User: The target is a four-helix bundle copper-binding protein from Bacteroidota.

Target sequence: MGNQDCISLCRDCADICTLCARFDARGSAYGQELHALCAEICKACSEECVKHASPHTSCKECADACKKCAEVCEELASVKA

Starting minibinder: SPARILAEFAMSIRKALRRFVTELLNETDGEEEIEEYKEELEELDEMGEDINDAMAEVEAAEAAAN

A model of the two together, with the target as the first chain:
Amino acid sequence: MGNQDCISLCRDCADICTLCARFDARGSAYGQELHALCAEICKACSEECVKHASPHTSCKECADACKKCAEVCEELASVKA
Amino acid sequence: SPARILAEFAMSIRKALRRFVTELLNETDGEEEIEEYKEELEELDEMGEDINDAMAEVEAAEAAAN
Repeated sequence: MGNQDCISLCRDCADICTLCARFDARGSAYGQELHALCAEICKACSEECVKHASPHTSCKECADACKKCAEVCEELASVKA
Repeated sequence: SPARILAEFAMSIRKALRRFVTELLNETDGEEEIEEYKEELEELDEMGEDINDAMAEVEAAEAAAN
């Protein structure tokens, strides 16, 4: 399940980031909750991808992108003003 | 804007994942695994179109706010 876990989590991460973008654009009242879930998924994605980065630099790139996304989503989830 | 930033991250993740799956496809000799990776690439192309649609929604919302 190693490579498929990374693929599945990266897909989940990209999908949740896309949904967050849509909700934020519409001013959805549920954007805050979505940012929290996005951060959790992207952290899990980054951690899984790091396990596969040694022979595959593209997986390292995915891990880095997921980590950055998780950081942004965490900030958005904690900001109230 | 946070919406634009998030959509850009989604595209970056998709592009990196597409390269990863392409690498796996090139390393694989199994006919069934090759078919599975080709299907993943098609799905990632569809995801890219969805992300582009989301970016257009963000741009429209930002234009309306100005």

Model: All structures and binding outcomes here are computational predictions, not measurements.

User: What happens to binding in the variant with L6H, A7W, I13L and A54Q?

Model: It likely goes down. On binder helix 1, H6 keeps target C20 and adds A21 and H35, W7 settles against A21, and L13 loses C10. On helix 2, Q54 still meets target R22, but binder D50 loses its salt bridge and hydrogen bond there. Those losses may outweigh the gains, so the starting design remains the template.

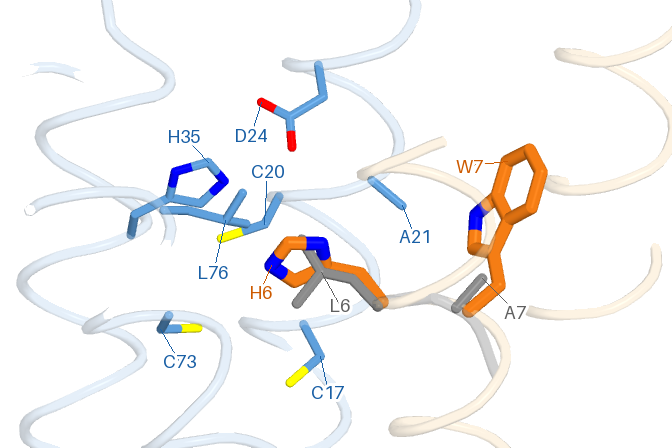
L6H and A7W near target C20, A21 and H35, with old side chains gray, new ones orange and target residues blue. Here and below, any dashes link polar atoms that lie close in one sampled model; some don't hold up in repeat predictions, and the text doesn't count them.

User: Is the variant with F9Q, A10V and I51Y better, worse or the same as the template?

Model: Worse, by prediction. On helix 1, F9 lies against target K68, C69 and V72, and Q9 gives up V72. V10 adds target C17, but binder I13 slips off target C13 and A14. Y51, on helix 2, only grazes target T18, as before. Losing the aromatic ring may matter, as may crowding by valine.

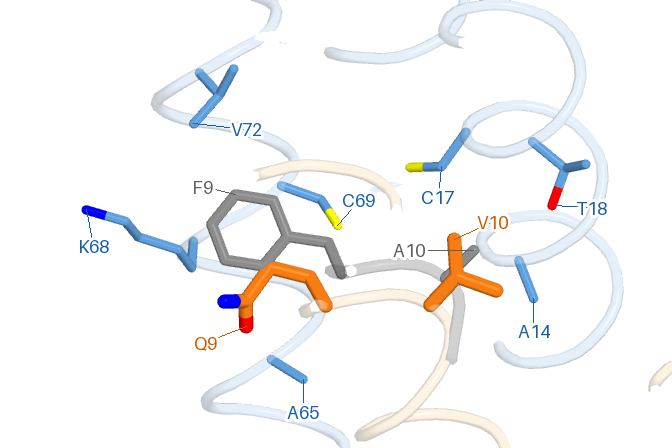
F9Q and A10V beside target A14, C17, K68, C69 and V72.

User: Consider P2A, I5F, L17Q and E57F. Do they raise, lower or preserve binding?

Model: They are predicted to preserve it, and the template stays. On helix 1, A2 keeps target L76, F5 makes no lasting contact, and Q17 trades I7 for C62. On helix 2, F57 replaces salt bridges to target R22 and R26 with packing against both and A25. A ring lying along arginines may compensate for the lost charge pairs.

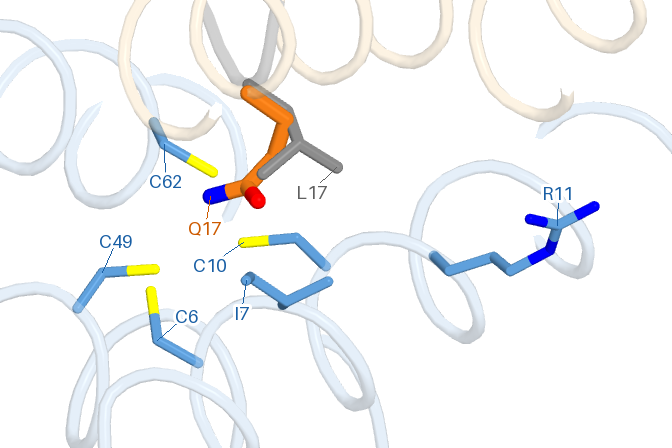
L17Q among target I7, C10 and C62.

User: Would the binder bind better or worse after A3L, F9H, L24Y and E27R?

Model: Worse, the predictions suggest. Along helix 1, L3 shifts from target A21 to D24, H9 loses V72, Y24 adds H56, and R27 stays peripheral. Position 9 again receives a more polar side chain, which may suit this largely nonpolar patch poorly, though the other swaps could contribute.

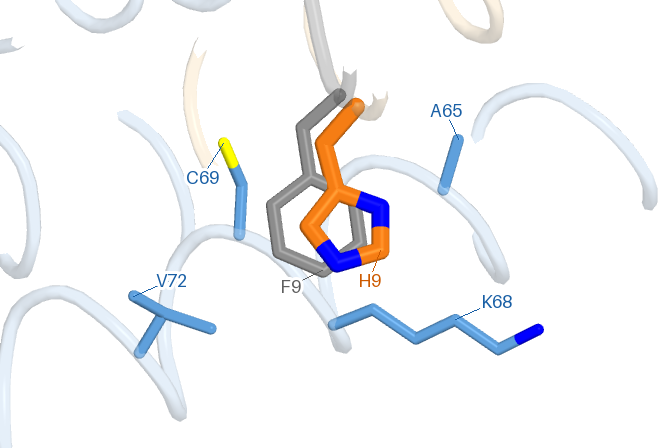
F9H facing target K68, C69 and V72.

User: Do L17M, R19L and A61L compromise binding relative to the template?

Model: No, predicted binding matches it, and the template is unchanged. M17 keeps target I7 and C10 and adds C62. Nearby, L19 exchanges a salt bridge with target E61 for packing on S58. Late in helix 2, L61 reaches target R26 as well as A25. That salt bridge seems dispensable, at least with this extra packing.

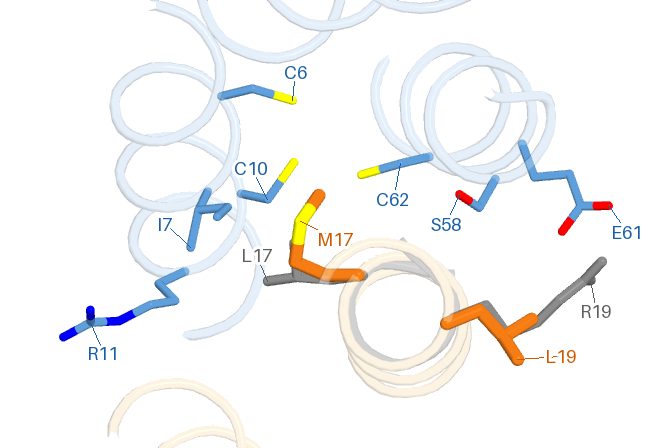
L17M and R19L near target I7, C10, S58, E61 and C62.

User: What happens to binding with F9W, E27T and E43M?

Model: It likely stays put, so the swaps are not kept. W9 covers target A65, K68 and C69, while T27 has no steady contact. On helix 2, M43 packs against target R11 without the former salt bridge. Tryptophan loses V72 just as glutamine and histidine do, so a large hydrophobic ring may matter more than that particular contact.

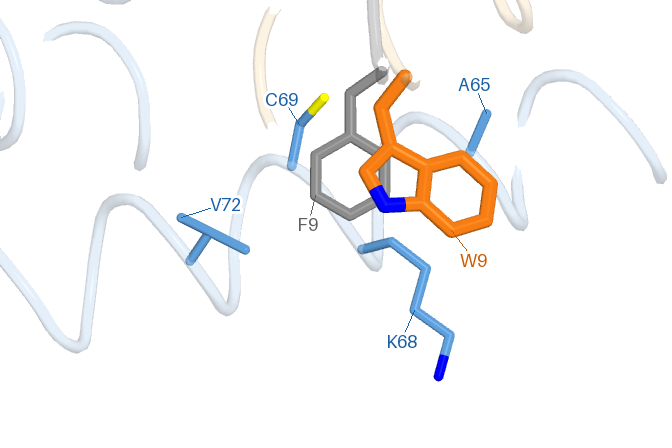
F9W beside target A65, K68, C69 and V72.

User: Is the variant with L6M, S12E, A16P and E36R better, worse or the same?

Model: Better, in the predictions, and it becomes the template. Where L6 meets only target C20, M6 also reaches C17, A21 and C73. P16 keeps alanine's contacts with target E61 and C62, while E12 and, on helix 2, R36 only brush the target. Binder A3 also gains target D24 and A25. Flexible, nonpolar methionine plausibly fits this cysteine-lined patch well, but no variant isolates it.

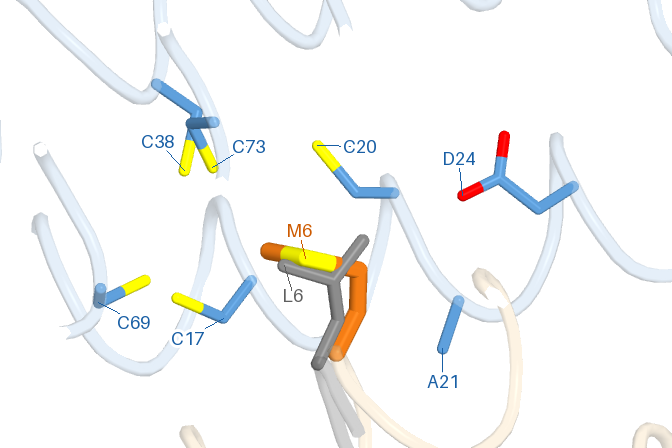
L6M among target C17, C20, A21 and C73.

User: Consider I5T, G30S and E40T. Do they raise, lower or preserve binding?

Model: They are predicted to raise it, making this the new template. T5 grazes target V72 as isoleucine does, and S30, in the binder's loop, makes no steady contact. On helix 2, T40 gives up a hydrogen bond to target Q4 and a salt bridge to R11, leaving only slight contact with I7 and R11. The contacts don't explain the gain.

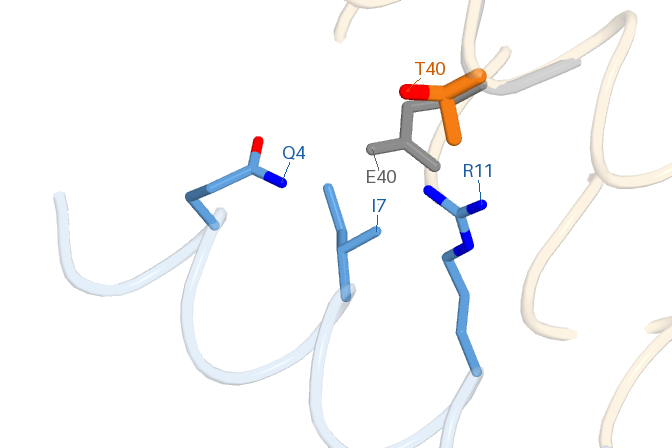
E40T near target Q4, I7 and R11.

User: Would the binder bind better or worse after K15R, E46V and D50N?

Model: Neither, it should be similar, and the template stands. Binder positions 15 and 46 have no steady target contact before or after. On helix 2, N50 loses the salt bridge to target R22 but retains the backbone hydrogen bond, so the charge there appears optional.

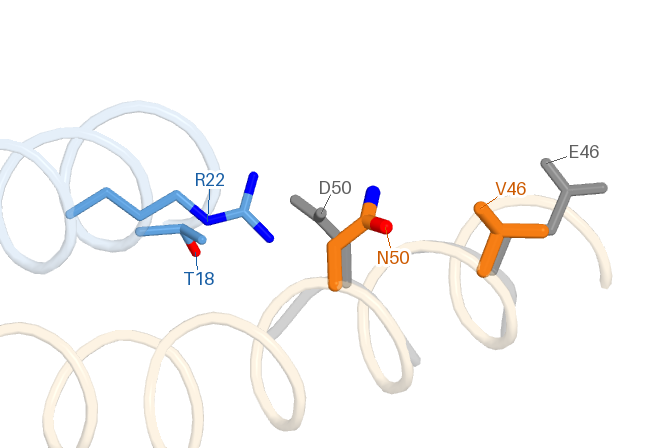
D50N and E46V near target T18 and R22.

User: Do A7K, F9Q and F20K compromise binding relative to the template?

Model: Yes, they are predicted to. K7 only skims target A21, and Q9 keeps just C69. Farther along helix 1, F20 rests against target N3, I7, H56 and C59. K20 hydrogen-bonds to N3 and meets C6, C59 and C62, but leaves I7 and H56. Polar chains probably replace the two rings poorly, though their effects can't be separated.

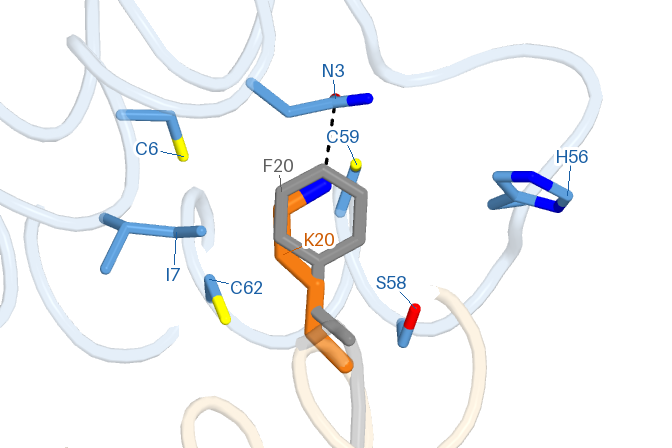
F20K among target N3, C6, I7, H56, C59 and C62.

User: What happens to binding with A10S, E27M and E43Q?

Model: It likely holds steady, so the template stays. Where A10 makes only light contact, S10 hydrogen-bonds to target T18 and the backbone of A14. M27 keeps packing on target H56 but loses its hydrogen bond, and Q43 turns the salt bridge with R11 into a hydrogen bond. These polar exchanges may be minor or may cancel.

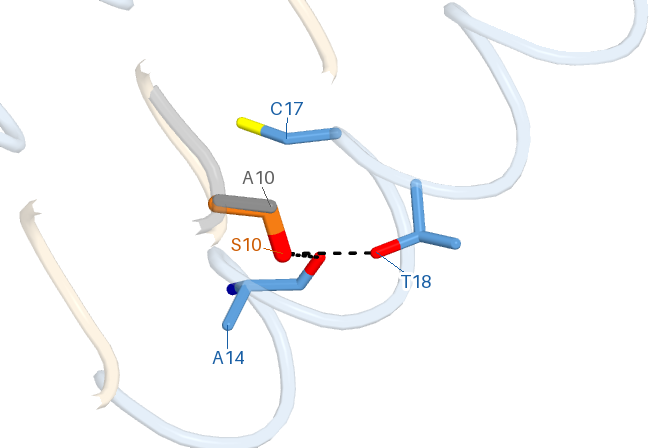
A10S beside target A14, C17 and T18.

User: Is the variant with M6N, L17V, Y37H and D53N better, worse or the same?

Model: Worse, as modelled. N6 keeps target C20 and A21 but loses C17 and C73. V17 gives up target I7 and R11 while gaining C62. H37 and N53 remain marginal contacts on helix 2. Shorter side chains at 6 and 17 probably fill the interface less well.

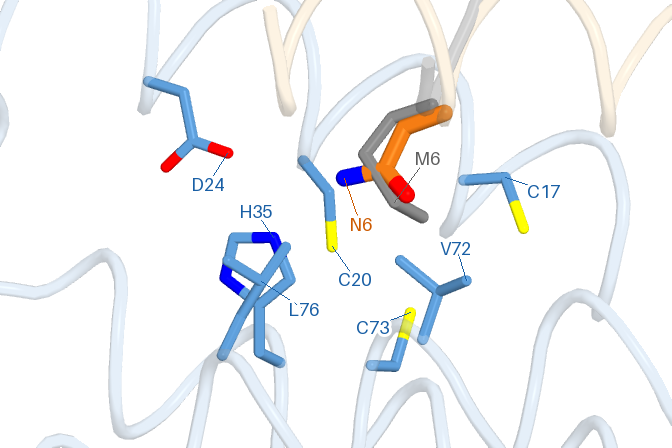
M6N near target C17, C20 and C73.

User: Consider R19E, M47R and A61G. Do they raise, lower or preserve binding?

Model: They lower predicted binding sharply. E19 puts a negative charge near target E61, replacing attraction with likely repulsion. On helix 2, M47 packs against target R11 and A14, whereas R47 leaves both for a salt bridge with D15. G61 loses target A25. Since R19L is tolerated earlier, the like charges and lost packing are likelier causes than the missing salt bridge alone.

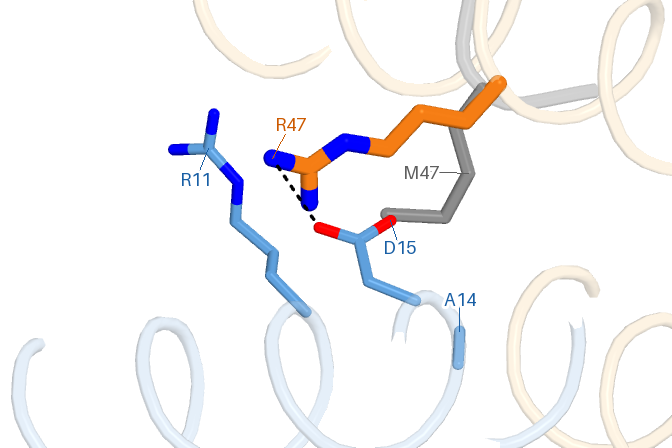
M47R near target R11, A14 and D15.

User: Would the binder bind better or worse after M6L, P16V, L17M and F20N?

Model: Worse, according to the predictions. L6 is back to touching only target C20. V16 adds target S58, and M17 loses I7. N20 hydrogen-bonds to target S58 but abandons all of phenylalanine's contacts. L17M is tolerated in an earlier template, which points toward positions 6 and 20 without clearing 16.

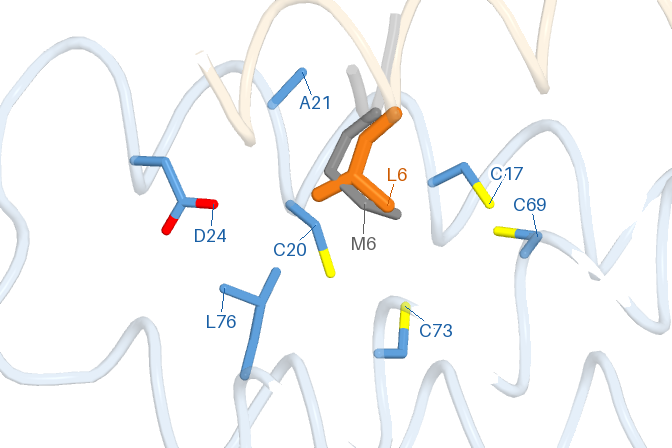
M6L near target C17, C20, A21 and C73.

User: Do M6H, F20S, L44I and M47W compromise binding relative to the template?

Model: Yes, and the predicted drop is large. H6 gains a hydrogen bond to target H35 but loses C17 and C73. S20 hardly reaches the target, I44 loses a faint contact with R11, and W47 keeps R11 but not A14. Thinner packing at several sites at once may explain the size of the drop.

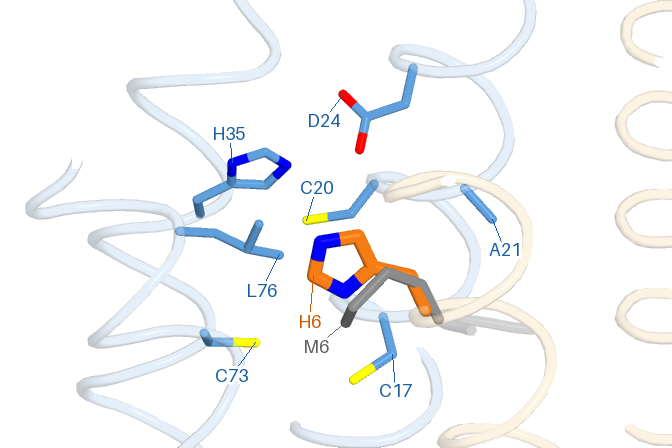
M6H near target C17, C20, H35 and C73.

User: What happens to binding with M6Y, E23S, L24S and A54G?

Model: It likely falls. Y6 keeps all of methionine's contacts and adds target H35, C38 and L76. However, S23 loses target H56 and S58, S24 trades packing on N3 for a hydrogen bond, and G54 nearly lets go of R22. Those losses could mask a useful tyrosine, or the ring could be too bulky.

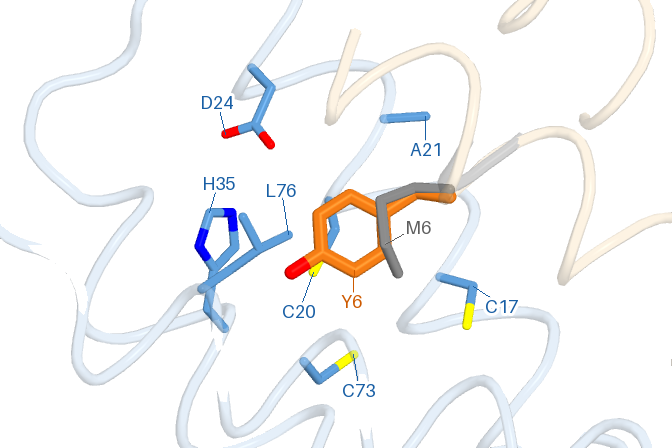
M6Y among target C17, C20, A21, H35, C73 and L76.

User: Is the variant with A3I, I51T and A61L better, worse or the same?

Model: Far worse, by prediction. I3 touches the same target A21, D24 and A25 as alanine, T51 gains a hydrogen bond to T18, and L61 keeps A25. Elsewhere, binder M47 loses target A14 and binder E57 packs less against R22. A61L is tolerated earlier, so crowding at 3 or polarity at 51 may be responsible, but the contacts don't clearly explain so large a drop.

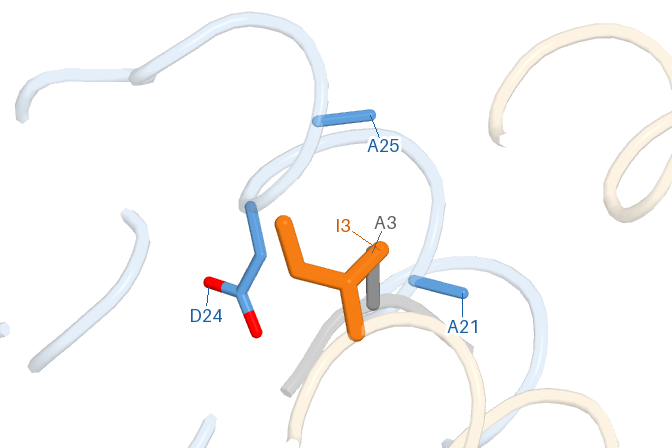
A3I against target A21, D24 and A25.

User: Which design is best overall, and what does this target want from a binder?

Model: The best predicted design carries L6M, S12E, A16P and E36R, followed by I5T, G30S and E40T. Its modelled interface is confident.

Final sequence: SPARTMAEFAMEIRKPLRRFVTELLNETDSEEEIERYKETLEELDEMGEDINDAMAEVEAAEAAAN

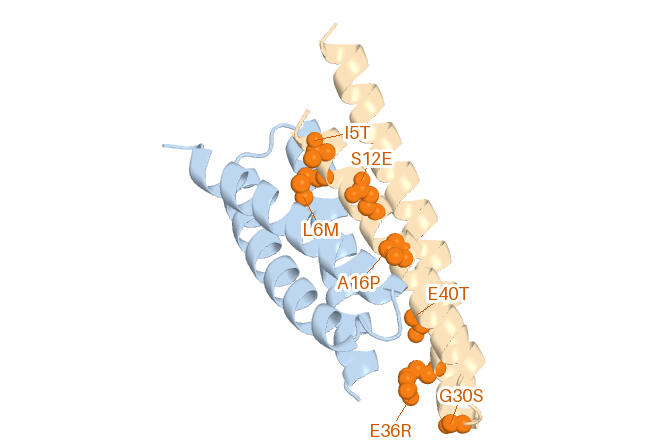
The final complex, with the target pale blue, the binder pale orange and side chains changed from the start as orange spheres.

The predictions favor a mostly hydrophobic helix 1 laid along the target's cysteine-rich face. That means methionine at binder position 6 for target C17, C20, A21 and C73, a large aromatic at 9 for K68 and C69, and phenylalanine at 20 for I7, H56 and C59. Binder I13 and L17 pack between them, with 17 the more accommodating. On helix 2, the predictions favor M47 against target R11 and A14, a contact whose A14 part disappears in every sharply worse variant.

Salt bridges from binder positions 19, 40, 43, 50 and 57 each appear replaceable. Designs are predicted to fare worse with short or strongly polar side chains at 6, 9 or 20, a negative charge facing target E61, or bulk at 3. Because the swaps always come in groups, these preferences remain inferences.